Side-chain swaps in a nanobody against a Streptomyces response regulator

A binder at this site has to suit a largely helical surface where nonpolar side chains lie among charged and polar ones, and any polar group it buries gives up its contact with water. The target is a response regulator transcription factor from Streptomyces cyaneofuscatus. All structures and binding effects here are computed, and however reasonable they look, none has been measured.

Target sequence: MTNGSPVEGQGDREIPDLNLLTKREKEVLSLLPGAKADRLLARQLGISERTLRAHITSIKRKLGYRSRIEVTIAADRHQRGSSHPA

Starting nanobody: QVKLQESGGGLVQPGESLTLSCAVSVRLYGFFTMGWYRQAPGKQREMVASIMGFDVLDYLDSVKGRFTVSRDNTKNTVKLQMNSLKPEDTAIYYCNAKRLYGGEVYDYWGQGTQVTVSS

Modelled complex:
Amino acid sequence: MTNGSPVEGQGDREIPDLNLLTKREKEVLSLLPGAKADRLLARQLGISERTLRAHITSIKRKLGYRSRIEVTIAADRHQRGSSHPA
Amino acid sequence: QVKLQESGGGLVQPGESLTLSCAVSVRLYGFFTMGWYRQAPGKQREMVASIMGFDVLDYLDSVKGRFTVSRDNTKNTVKLQMNSLKPEDTAIYYCNAKRLYGGEVYDYWGQGTQVTVSS
């Protein structure tokens, strides 16, 4: 039952497939590394905490991550690796 | 301290184009949300365009299809291409940078550049 999940077998942590995400999911992903609490993040996005958590769950599933911490680390690495040169 | 400096404003005729540029004094990491806001006399400042991490773009409805925001990787700048300008686009345009860090929103503004479209 374990083998054959294409997402789990492909566990590359460096570059998520962003084409799977909606615009709102990309917005959530962009802000996760700087966020301290869901209440503040949801307020910045103009959504409820319940809606925010649903977005995070969808991001985890679409990108093949098992935890919010993994998603957050991946987002942080991407933003630091994709920084504009001086 | 993040410093932002706008340039490229001026007086133009309806239908003409302008490119605004915003020079940023620090490295533009993807965790900055960069934006352009405008304020016409007697009106509240409004968001015109923004670019977030993962290249998420947002535009004021009245400028969609006419304005394009972008980041320039080689010059550490953010640009606003404004095409098909109309008299209602007349305003002071401000560059803005936002960062969420440690649960706090940090918000930086330039001094603005005037755009005037003849009526």

Residues are numbered sequentially along each chain, with no antibody scheme. Each design applies swaps to the current lead, initially the starting nanobody, and is compared with it.

For the F31I and F54E variant, we'd expect weaker binding than the lead's. In the lead, F31 of CDR1 grazes target Q79 and R80, while F54 of CDR2 nestles among target L18, L29, S30, A75, H78 and Q79. The variant has no reliable placement. Burying a carboxylate in that partly nonpolar pocket is plausibly costly, although F31I may contribute.

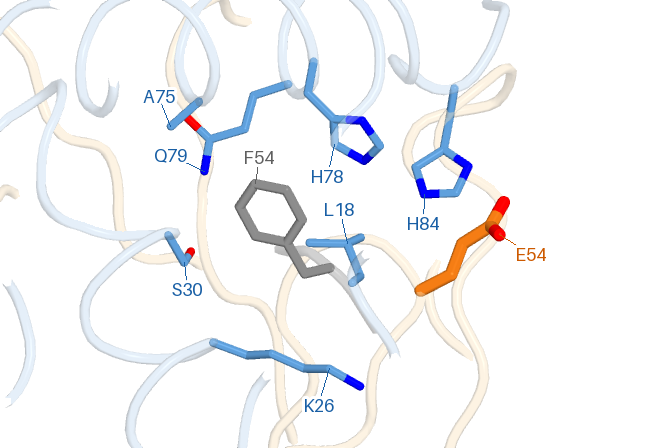
F54E overlaid on the earlier pose near target L18, A75, H78 and Q79, with the old side chain gray, the new one orange and target residues blue. Throughout, dashed lines are the polar contacts of just the one model drawn; only those that persist from model to model count as bonds in the text.

The predicted effect of G53S is unfavorable for binding. This CDR2 glycine lightly touches target S30, and with serine the complex cannot be modelled with confidence. The position may have little room for a polar side chain.

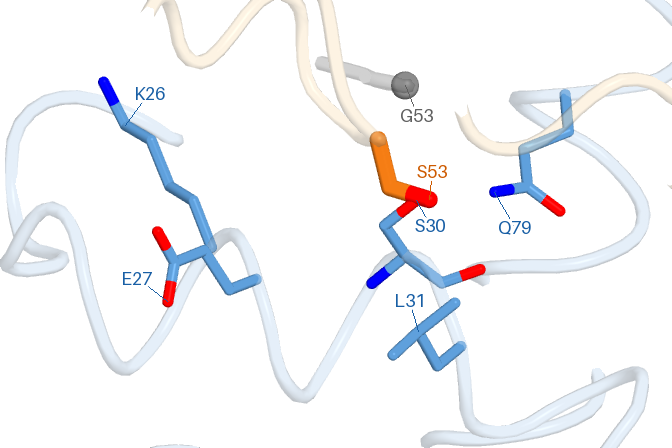
G53S overlaid on the earlier pose, with target E27, S30, L31 and Q79.

Against the target, G103E makes for a better predicted binder and becomes the current lead. In CDR3, the glycine's backbone hydrogen bond to target G34 gives way to a glancing contact with target L40. Nanobody L100 also shifts from G34 to L40, while nanobody G30 gains a hydrogen bond to target Q79 and F31 settles against target R80. The benefit may come from this wider adjustment.

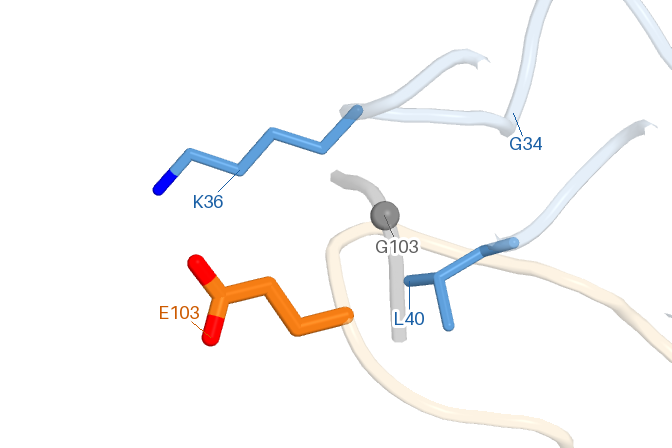
G103E with target G34, K36 and L40.

With Y101F, binding should be on par with the lead's in the model, so the swap is not kept. Either ring only brushes target G34, suggesting that the hydroxyl of this CDR3 residue adds little. The new G30 and F31 contacts disappear without evident cost.

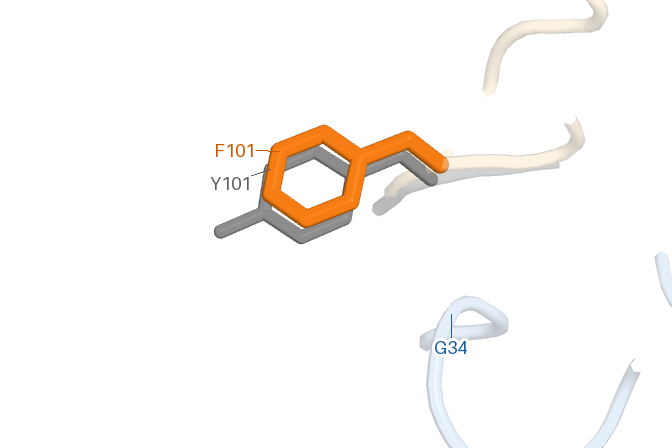
Y101F beside target G34.

The computed effect of L28E with G102N is favorable, and both are carried forward. L28 in CDR1 has no lasting contact, whereas E28 forms a salt bridge with target R80. N102 in CDR3 keeps the backbone hydrogen bond to target G34 but loses the one to K36. Nanobody G30 trades target Q79 for S83, and F31 adds target P33 and D76. The charge pair is an appealing explanation, but neither swap is tested alone.

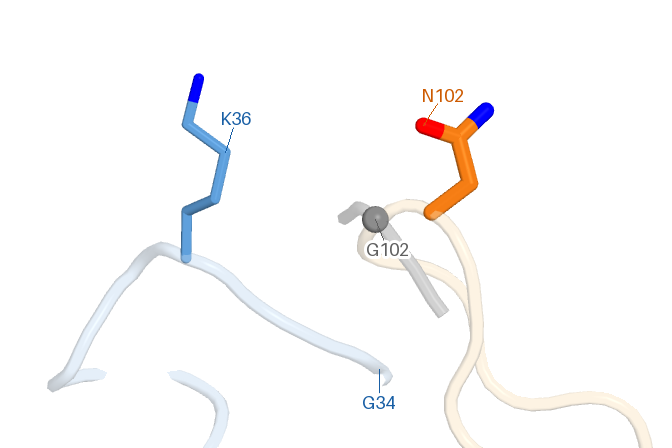
G102N with target G34 and K36.

G53A leaves predicted binding essentially unchanged and is set aside. The methyl group rests against target S30 and Q79, which glycine only skims. Nanobody framework contacts shift from target S82 toward H84, and nanobody L100 leaves target A35, so gains and losses may cancel.

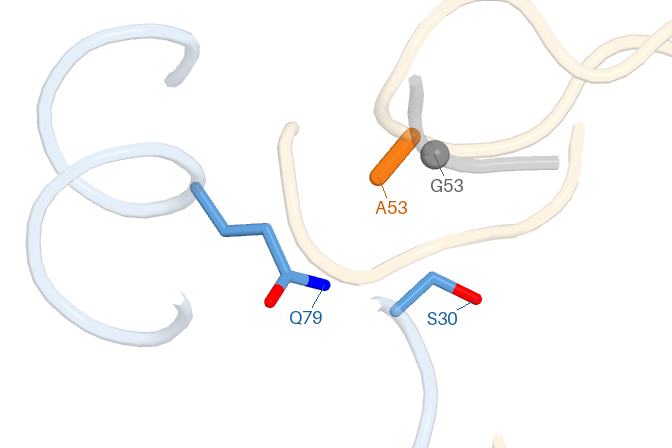
G53A with target S30 and Q79.

For V56E, we'd expect much weaker binding than the lead's. The CDR2 valine lies against target K23, K26 and E27, and the variant finds no convincing pose. Two lysines might seem to invite an acid, but valine probably uses their hydrocarbon stems, and glutamate could repel E27.

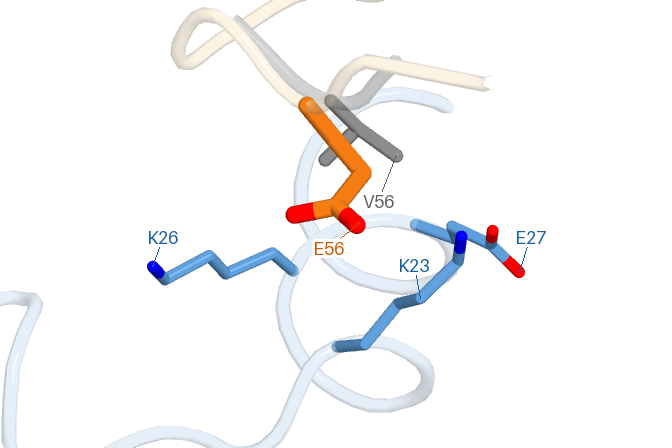
V56E with target K23, K26 and E27.

Together, G53A and Y101E are predicted to be strongly unfavorable. The lead touches the target only lightly at both positions, yet the variant's placement is uncertain. Since G53A alone is neutral on this lead, suspicion falls on Y101E or the combination, though the slight contact of Y101 with target G34 does not explain why.

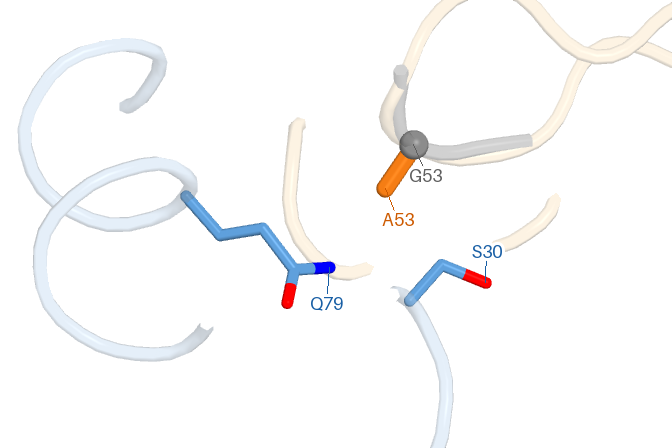
G53A overlaid on the earlier pose, with target S30 and Q79.

G30F with G53D makes for a far worse predicted binder, with no dependable pose. In the lead, the G30 backbone hydrogen-bonds to target S83, and G53 sits by target S30 and Q79. A bulky ring could distort CDR1, or aspartate could be poorly solvated at position 53; the two effects cannot be separated.

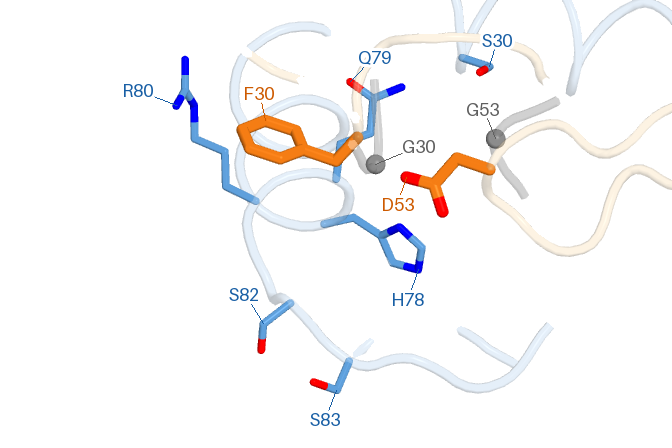
G30F and G53D with target S30, H78, Q79, R80 and S83.

For M52V with F54V, expected binding falls far below the lead's. M52 in CDR2 lies along target E27 and L31, and F54 fills its pocket, now also reaching target K26. The variant cannot be placed reliably. Valine is nonpolar too, but is probably too short at one or both positions.

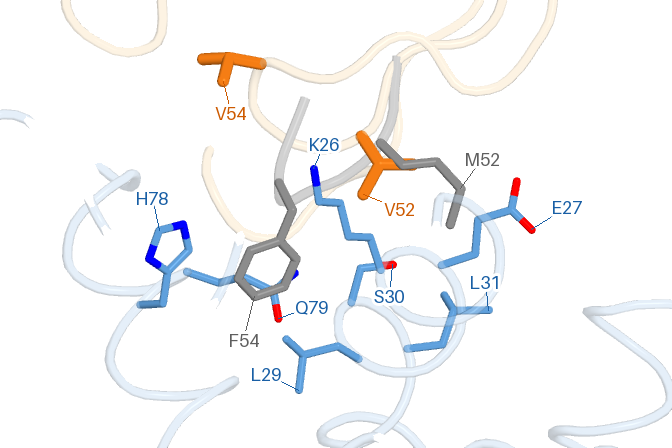
M52V and F54V overlaid on the earlier pose, with target E27, L29, L31 and H78.

Y29F with G53A has a favorable predicted effect, giving a new lead. Either CDR1 ring at position 29 just grazes target S83, while A53 presses against target Q79. Because G53A alone is neutral, the gain seems to need Y29F, alone or in combination. The contacts do not show why losing the hydroxyl would help.

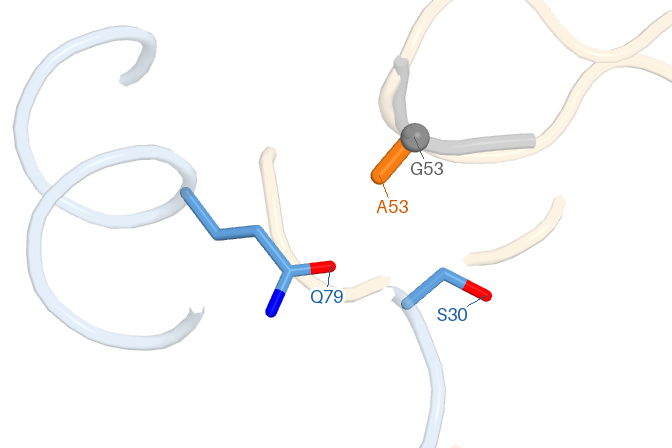
G53A beside target S30 and Q79.

F31T with L100K yields a much poorer binder by prediction, and its pose is unresolved. The lead's F31 spans target P33, D76, Q79 and R80, and its L100 covers target G34, A35, L40 and L41. Threonine offers less surface and lysine brings charge to a nonpolar patch, so either could be responsible.

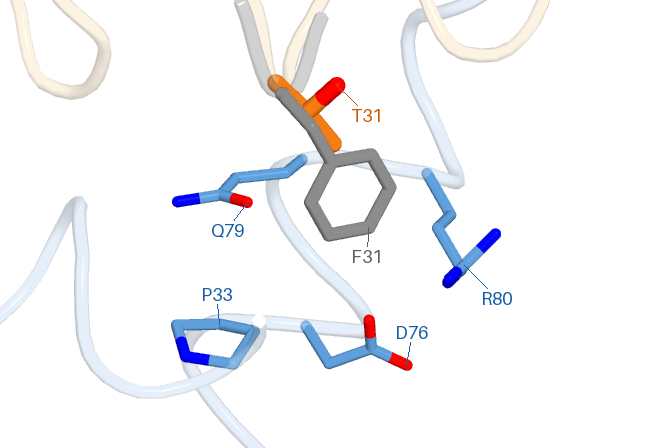
F31T with target P33, D76, Q79 and R80.

For the A53N and L100F variant, we'd expect far weaker binding. N53 still meets target Q79, and F100 retains target A35, L40 and L41 while trading G34 for Q44. Nanobody E103 loses its contact with target A35 and its hydrogen bond to the K36 backbone, although nanobody Y101 and N102 gain contacts. The larger ring may displace CDR3, or asparagine may suit position 53 poorly.

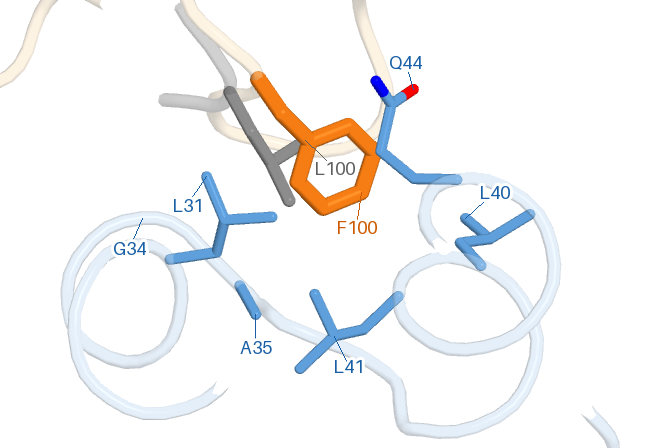
L100F with target G34, A35, L40, L41 and Q44.

D58N is computed to favor binding and joins the lead. The CDR2 aspartate forms a salt bridge with target K23 but also sits near the like charge of target E27. Asparagine keeps a hydrogen bond to K23, and relief of that repulsion apparently outweighs the lost ion pair.

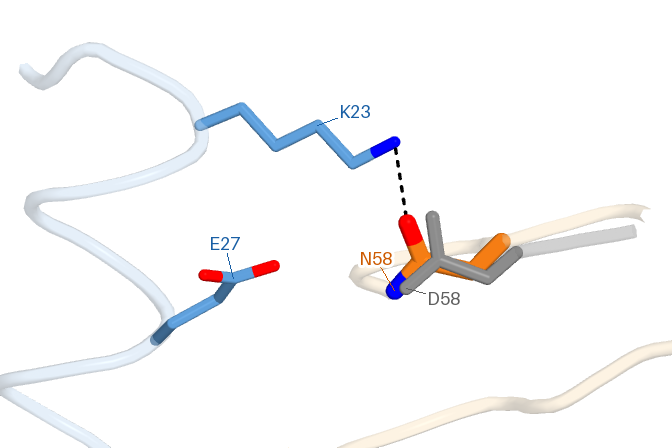
D58N with target K23 and E27.

F31Y with L100D makes for a far worse predicted binder. Y31 hydrogen-bonds to target D76 but leaves P33, and D100 abandons target G34, A35 and L40 for a salt bridge with K36. Nanobody E28 loses its bridge to target R80, and nanobody E103 loses a backbone hydrogen bond to G34, a bond that has returned in the lead. The new polar contacts seem not to repay these losses.

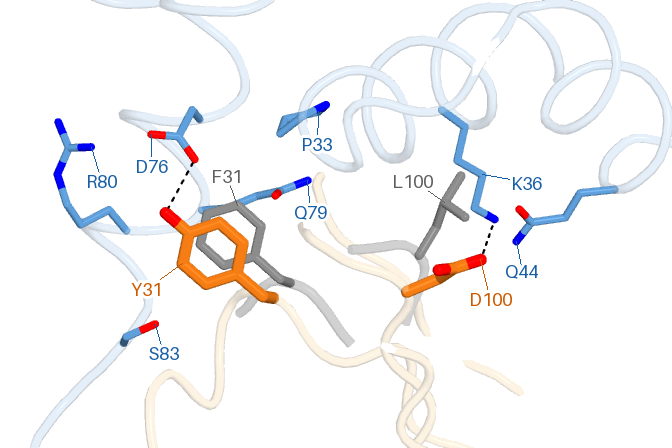
F31Y and L100D with target P33, K36, D76 and R80.

With F31D and L57Q, we'd expect binding well below the lead's, and no trustworthy pose emerges. Aspartate replaces a ring that lies against target P33 and the acidic D76, a likely mismatch. L57 in CDR2 bonds to target K23 through its backbone, which glutamine could also do, but its role is not isolated.

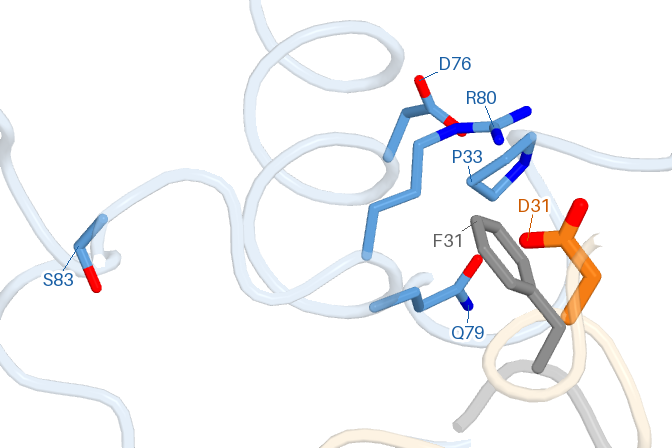
F31D with target P33, D76, Q79 and R80.

The best design overall is the lead reached with D58N, carrying L28E, Y29F, G53A, D58N, G102N and G103E. It has a confidently modelled interface and is predicted to bind far better than the starting nanobody.

Final sequence: QVKLQESGGGLVQPGESLTLSCAVSVREFGFFTMGWYRQAPGKQREMVASIMAFDVLNYLDSVKGRFTVSRDNTKNTVKLQMNSLKPEDTAIYYCNAKRLYNEEVYDYWGQGTQVTVSS

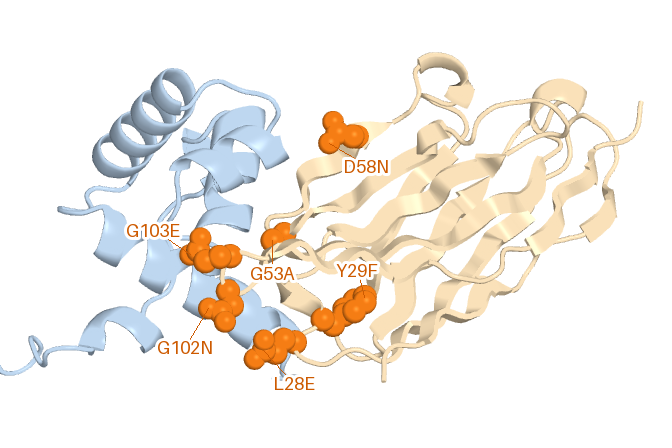
The final complex, with the target pale blue, the nanobody pale orange and side chains differing from the start as orange spheres.

The predictions favor a binder with well-fitted nonpolar anchors: F54 in the pocket around target L18, L29, A75 and H78, F31 across target P33 to R80, L100 on target A35 and L40, and M52 and V56 flanking target E27. Every design altering these fares worse, although only V56 is changed alone. Around them, the favored nanobody has glutamate at 28 facing target R80, phenylalanine at 29, a neutral amide at 58 for target K23, and N102 and E103 bonding to the target backbone from G34 to A37. Position 53 appears to need glycine or alanine, 101 accepts either tyrosine or phenylalanine, and 30 is safest left as glycine. The predictions argue against shrinking or charging the anchors, polar groups at 53, and acids near target E27, even where a lysine offers a salt bridge.